The target was the PH domain of zebrafish (Danio rerio) Pleckstrin homology domain-containing family J member 1.

Target sequence: PTQRAAELGMRGPKKGDVVKKRFVKLIVNFLFYFRTDEDEPIGALLLEQCRVEREDLQVFSIVFLDEAERKYLFECDSQEQCAEWIDAIIKASY

Starting nanobody, numbered sequentially along the chain: QVQLVESGGGLVRTGGSLRLSCAASGSLSDFYSFKWYRQAPGLQREWIATITYRGTTYYASSVEGRFTGSRENEETVYLYLNNLEPEDTAVYYCEVKDLYSNQRYWGQGTQVTVSS

All structures and changes in binding described here were predicted, not measured.

The first mutant combined p.Leu99His and p.Tyr100Lys in the binder's CDR3. Leu99 had packed against the target's Glu55, Asp56 and Val59, and Tyr100 against Arg11, Pro13, Lys71 and Leu73. For this variant, the interface was predicted to bind worse, and the starting nanobody remained the working design. No reliable pose emerged. Lysine near Arg11 and Lys71 could have been repelled, but neither change could be blamed individually.

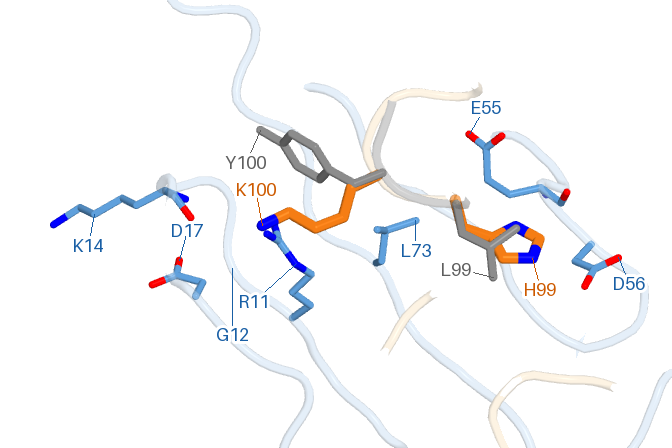
Changes p.Leu99His and p.Tyr100Lys laid onto the earlier pose near Arg11, Glu55, Asp56 and Leu73, with old side chains gray, new ones orange and target residues blue. Dashes in these pictures mark polar contacts in a single prediction; the text follows the consensus of the predictions, so the two can differ.

The next mutant paired p.Arg54Met in CDR2 with p.Leu99Tyr. Arg54 had formed salt bridges with the target's Glu75 and Asp77, while Leu99 lay against Glu55, Asp56 and Val59. For this binder, the pair greatly helped predicted binding, and both were carried forward. Met54 packed against Lys21 and Glu75, keeping a backbone hydrogen bond to the latter. Tyr99 retained leucine's contacts, reached Leu73 and hydrogen-bonded to Asp56. The binder's Thr52 also engaged Gln58 and Glu75, although its Asp30 lost a salt bridge to Arg11 and its Ser33 a hydrogen bond to Asp56. Better packing plausibly outweighed the lost salt bridges, but the credit could not be divided.

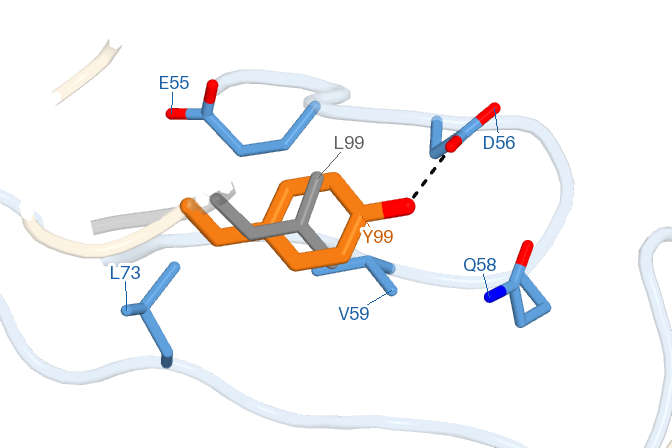
Change p.Leu99Tyr beside the target's Glu55, Asp56, Val59 and Leu73.

Then p.Tyr99Phe removed the hydroxyl from the tyrosine that bonded to the target's Asp56. This sharply weakened predicted binding, and Tyr99 stayed. The model found no dependable pose. Since leucine had been accommodated without a hydroxyl, I inferred that a ring this large needed a polar tip to sit beside the aspartate.

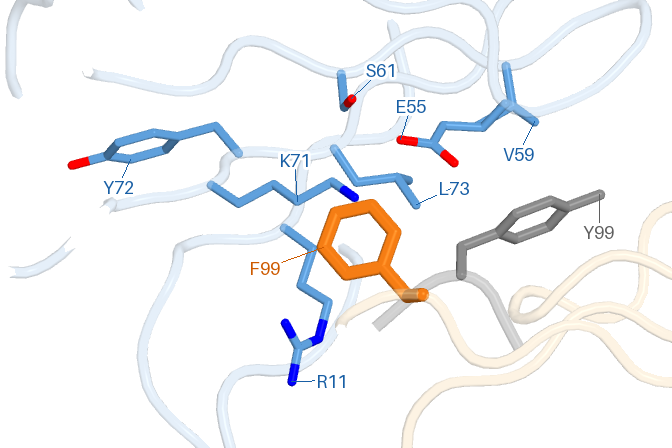
Change p.Tyr99Phe with the target's Glu55, Val59, Lys71 and Leu73.

With p.Tyr99Lys, a flexible cation replaced the ring lying against the target's Glu55, Asp56, Val59 and Leu73. The mutant was computed to underperform the working design by a wide margin. Its placement was uncertain, suggesting that a charge complementary to the acids could not substitute for hydrophobic packing.

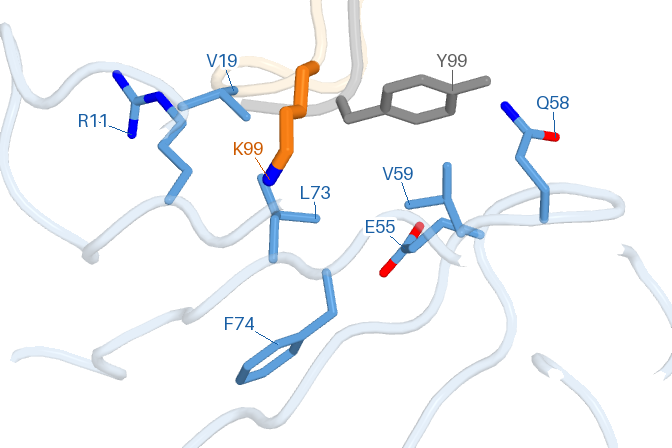
Change p.Tyr99Lys laid onto the earlier pose near the target's Glu55, Val59 and Leu73.

The change p.Tyr99Ser kept a hydroxyl but removed the ring that touched the target's Val59 and Leu73. The binder likely ranked far below the working design. No convincing complex formed, and serine was presumably too short either to fill the site or to reach Asp56 as tyrosine had.

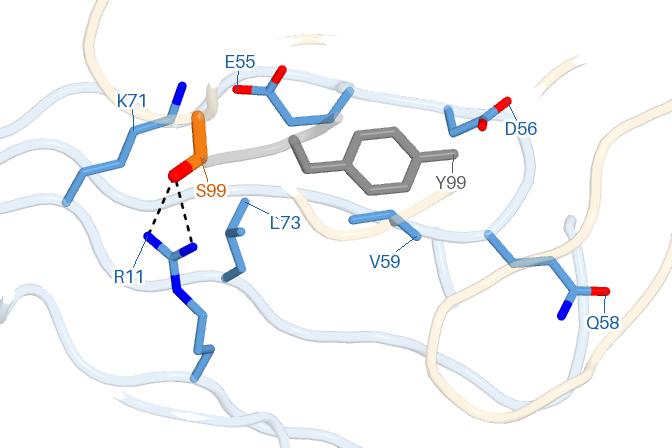
Change p.Tyr99Ser among the target's Glu55, Asp56, Val59 and Leu73.

Next came p.Phe31Val with p.Tyr100Gln. Phe31, in CDR1, had packed against the target's Arg11, Val19, Val59, Leu73 and Glu75, while Tyr100 in this design rested on Arg11. Incorporating both was expected to reduce affinity severely, so neither was kept. The pose became unreliable, perhaps through loss of aromatic surface around Arg11, though the two effects were inseparable.

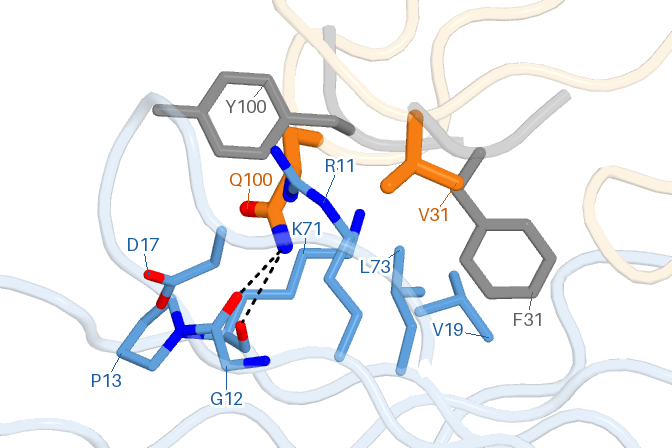
Changes p.Phe31Val and p.Tyr100Gln near the target's Arg11, Pro13, Val19 and Leu73.

Another mutant joined p.Phe31Trp to p.Thr52Asn, enlarging the ring on the target's Val19, Val59 and Leu73 and replacing the threonine that touched Gln58 and bonded to Glu75. This interface was predicted to bind far worse. With no trustworthy pose, crowding by the indole and loss of the threonine's hydrogen bond both remained possible causes.

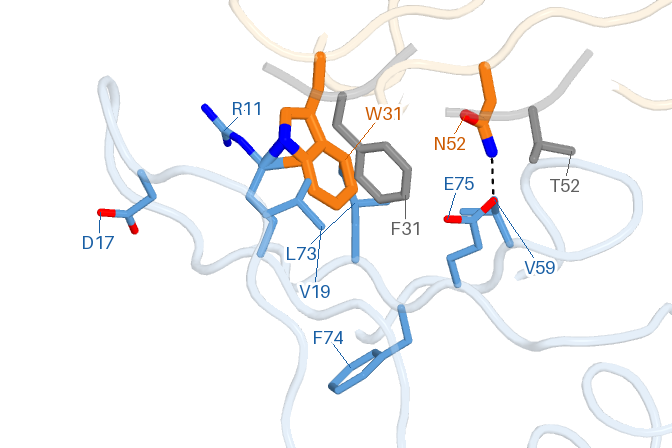
Changes p.Phe31Trp and p.Thr52Asn with the target's Val19, Val59, Leu73 and Glu75.

The single change p.Tyr100Trp enlarged the CDR3 ring resting on the target's Arg11. It helped predicted binding and entered the working design. Trp100 kept Arg11 and also packed against Lys15 and Leu73. A broad indole suits the long side chains of arginine and lysine, and the added surface probably explained the gain.

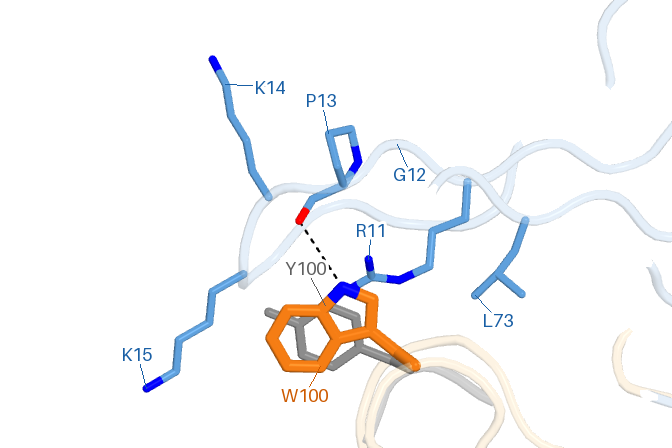
Change p.Tyr100Trp beside the target's Arg11, Lys15 and Leu73.

In p.Lys35Arg, one cation replaced another at the binder's salt bridge to the target's Asp56. This weakened computed binding, and Lys35 was retained. Arginine made the same salt bridge, so the contacts did not explain the loss.

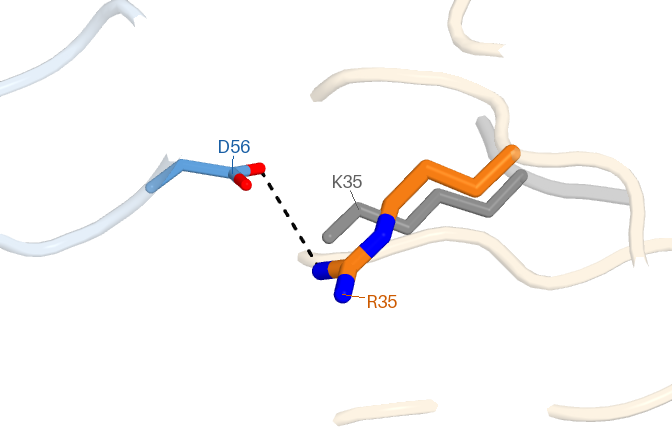
Change p.Lys35Arg opposite the target's Asp56.

The change p.Tyr99Gln put an amide in place of the phenol that bonded to the target's Asp56 and packed on Val59 and Leu73. The mutant was predicted to underperform the working design badly. It had no settled pose, suggesting again that a hydrogen-bond donor without hydrophobic bulk was insufficient.

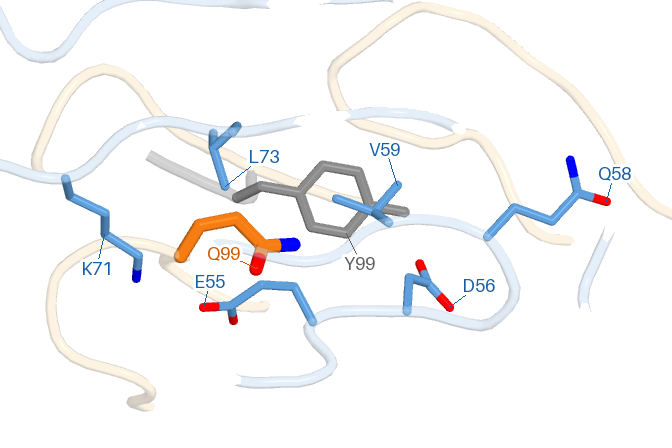
Change p.Tyr99Gln near the target's Glu55, Asp56, Val59 and Leu73.

With p.Met54Arg, the original residue replaced the methionine lying against the target's Lys21 and Glu75. The binder likely ranked far below the working design, so Met54 stayed. Arginine recovered its salt bridges to Glu75 and Asp77 but lacked the Lys21 packing and the backbone hydrogen bond to Glu75. This reversal showed that methionine mattered in its own right. Exposed salt bridges often gain little over hydration, and nearby Lys21 may also have disfavored a cation.

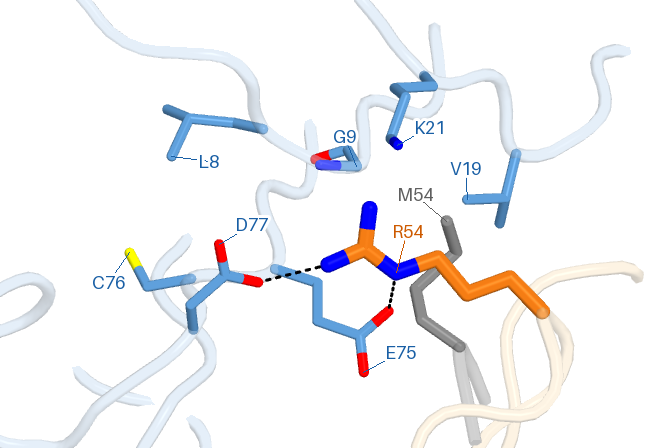
Change p.Met54Arg with the target's Lys21, Glu75 and Asp77.

Next, p.Tyr53Gly removed the CDR2 side chain that packed on the target's Val19. Incorporating it was expected to reduce affinity, and it was dropped. The pose shifted: Gly53 made a backbone hydrogen bond to Glu75 and Met54 reached Gly9 and Val19, but Phe31 came away from Arg11 and Val19. Tyr53 thus seemed to help hold the neighboring CDR1 in register.

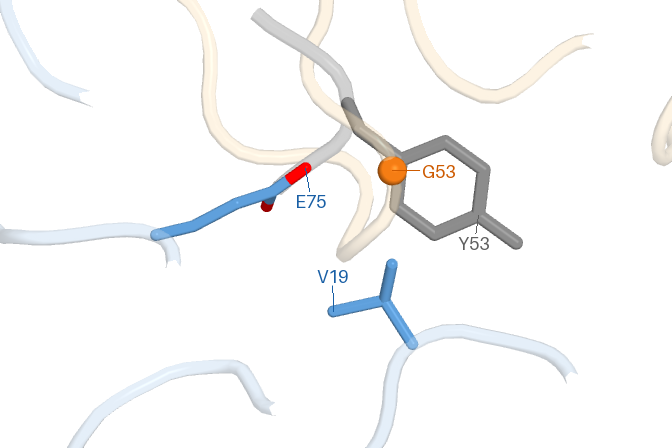
Change p.Tyr53Gly near the target's Val19 and Glu75.

The change p.Asn102Asp placed a charge on the CDR3 residue that hydrogen-bonded to the target's Lys71. For this variant, the modelled interface bound about the same, and Asn102 was kept. Aspartate formed a salt bridge with Lys71 but also sat close to Glu55, so attraction and repulsion may have cancelled.

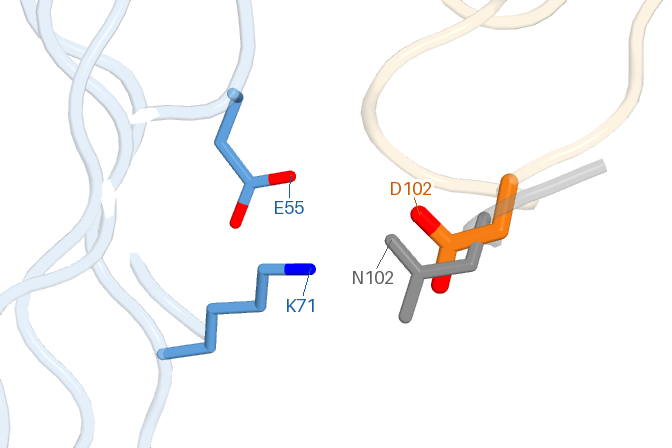
Change p.Asn102Asp beside the target's Glu55 and Lys71.

In p.Tyr99His, a smaller polar ring replaced the tyrosine spanning the target's Glu55, Asp56, Val59 and Leu73. For this binder, it greatly hindered predicted binding. No pose was well supported, and histidine probably offered neither tyrosine's reach nor the hydrophobicity of the original leucine.

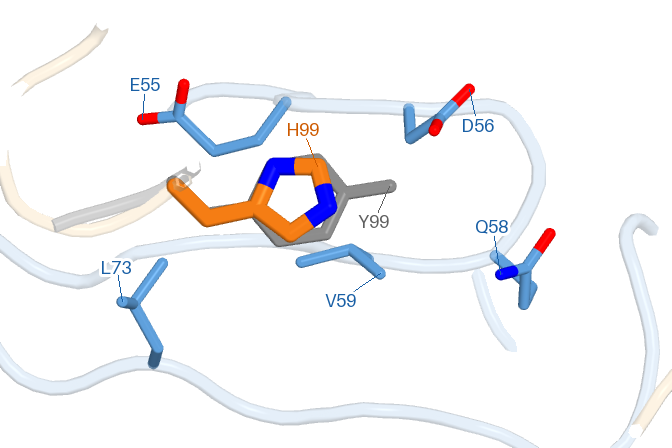
Change p.Tyr99His with the target's Glu55, Asp56, Val59 and Leu73.

Then p.Asn102Arg put a long cation where asparagine had bonded to the target's Lys71. This strongly weakened computed binding, and the docking became uncertain. Given that asparagine and aspartate were both tolerated, repulsion from Lys71 or excess bulk seemed the likely cause.

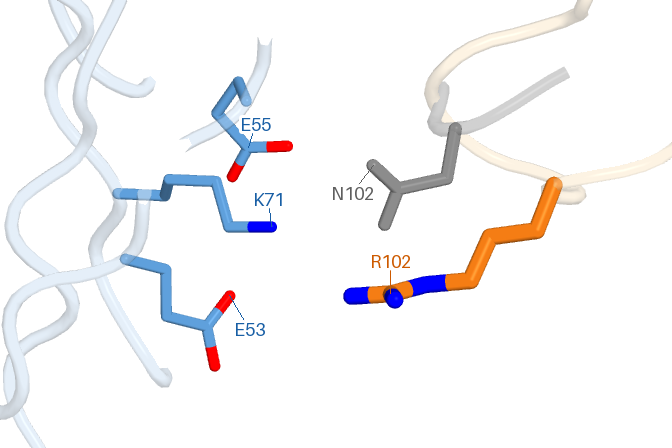
Change p.Asn102Arg near the target's Glu53, Glu55 and Lys71.

The change p.Ser33Glu altered a CDR1 residue that only grazed the target's Asp56. The mutant was predicted to fall far short of the working design. Glu33 lay close to both Asp56 and Glu75, and like-charge repulsion probably overwhelmed the contacts gained elsewhere, such as the binder's Tyr58 against Leu57.

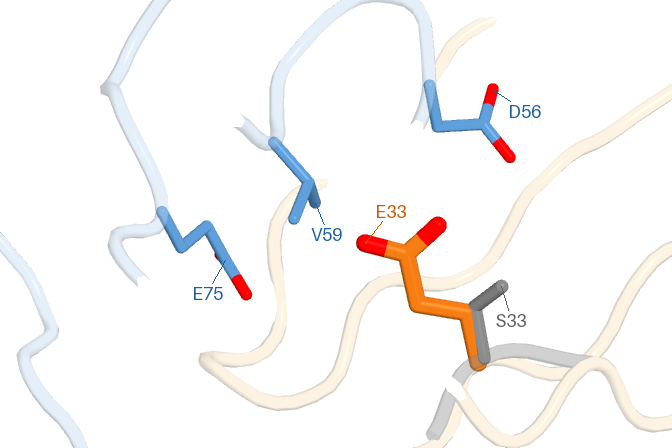
Change p.Ser33Glu among the target's Asp56, Val59 and Glu75.

Another mutant combined p.Thr52Ser with p.Asn102Arg, at the residues that hydrogen-bonded to the target's Glu75 and Lys71, respectively. It likely ranked far below the working design as a binder, and no credible pose was found. Arg102 alone had been enough to do this, so little could be learned about Ser52.

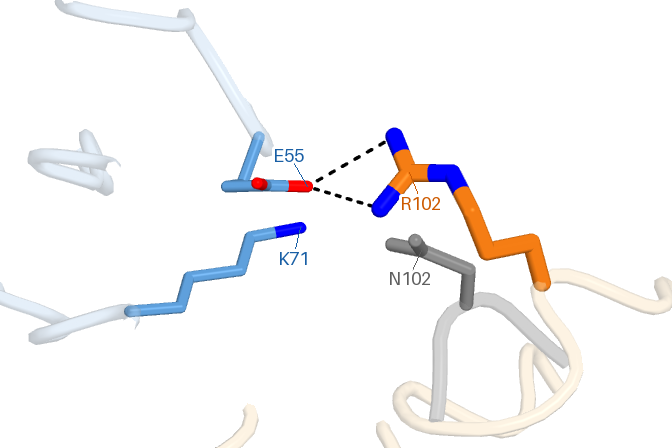
Change p.Asn102Arg, from the double mutant, beside the target's Glu55 and Lys71.

With p.Phe31Gly, the binder gave up the side chain touching the target's Arg11, Val19, Val59, Leu73 and Glu75. Incorporating it was expected to reduce affinity steeply, and Phe31 stayed. The complex could not be placed reliably. This isolated change supported a role for the ring as a hydrophobic anchor, although glycine may also have loosened the loop.

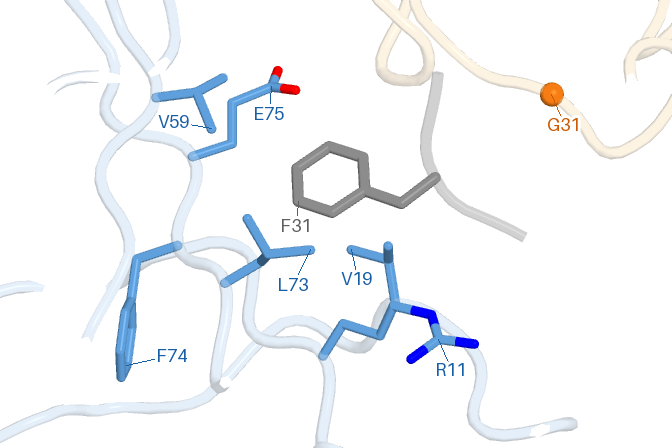
Change p.Phe31Gly laid onto the earlier pose near the target's Arg11, Val19, Val59 and Leu73.

The change p.Ser29Pro altered a CDR1 residue with no persistent target contact. For this variant, the interface was predicted to bind far better, and it became the working design. Proline made no steady contact either, but neighboring Asp30 left the target's Val18 to pack on Gly16 and hydrogen-bond to its backbone. The binder's Tyr53 gained a backbone hydrogen bond to Glu75, while Thr52 lost its packing on Gln58. Proline restricts the backbone, so I inferred that it held CDR1 in a favorable shape.

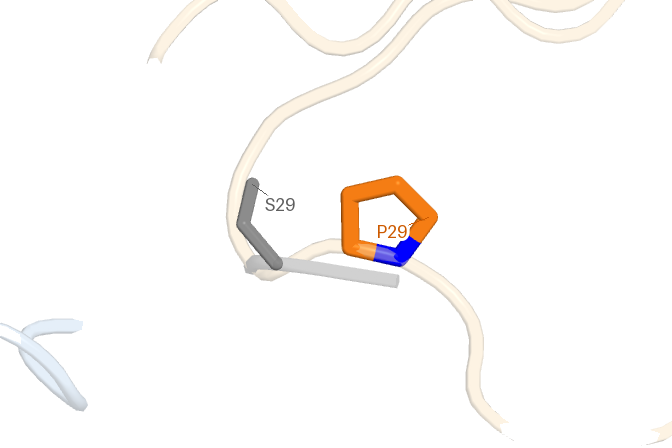
Change p.Ser29Pro, with no target residue close enough to be drawn.

That mutant was the best overall, carrying p.Ser29Pro, p.Arg54Met, p.Leu99Tyr and p.Tyr100Trp. Its interface was confidently modelled, and it was predicted to bind far better than the starting nanobody.

Final sequence: QVQLVESGGGLVRTGGSLRLSCAASGSLPDFYSFKWYRQAPGLQREWIATITYMGTTYYASSVEGRFTGSRENEETVYLYLNNLEPEDTAVYYCEVKDYWSNQRYWGQGTQVTVSS

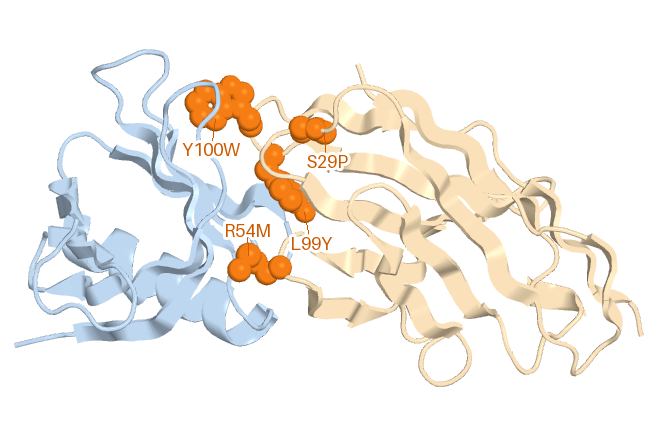
The whole final complex, with the target pale blue, the binder pale orange and side chains that differ from the start as orange spheres.

Taken together, the predictions favored aromatic side chains over the target's Val19, Val59 and Leu73, with carefully placed polar groups around them. The binder's Phe31 and Tyr99 appeared to carry this core, the tyrosine supplying both packing and a hydrogen bond to Asp56. Position 100 did best with a broad tryptophan against Arg11, Tyr53 covered Val19, and position 54 preferred a neutral methionine along Lys21 and Glu75. At the edges, the models favored Lys35 opposite Asp56, asparagine or aspartate at 102 facing Lys71, and a proline at 29 that seemed to shape CDR1.

The predictions argued against stripping the rings from binder positions 31 and 53, using phenylalanine or the polar substitutes tried at 99, placing an acid at 33 near the target's Asp56 and Glu75, and putting arginine at 35, 54 or 102. On this highly charged surface, close packing generally served better than an added salt bridge.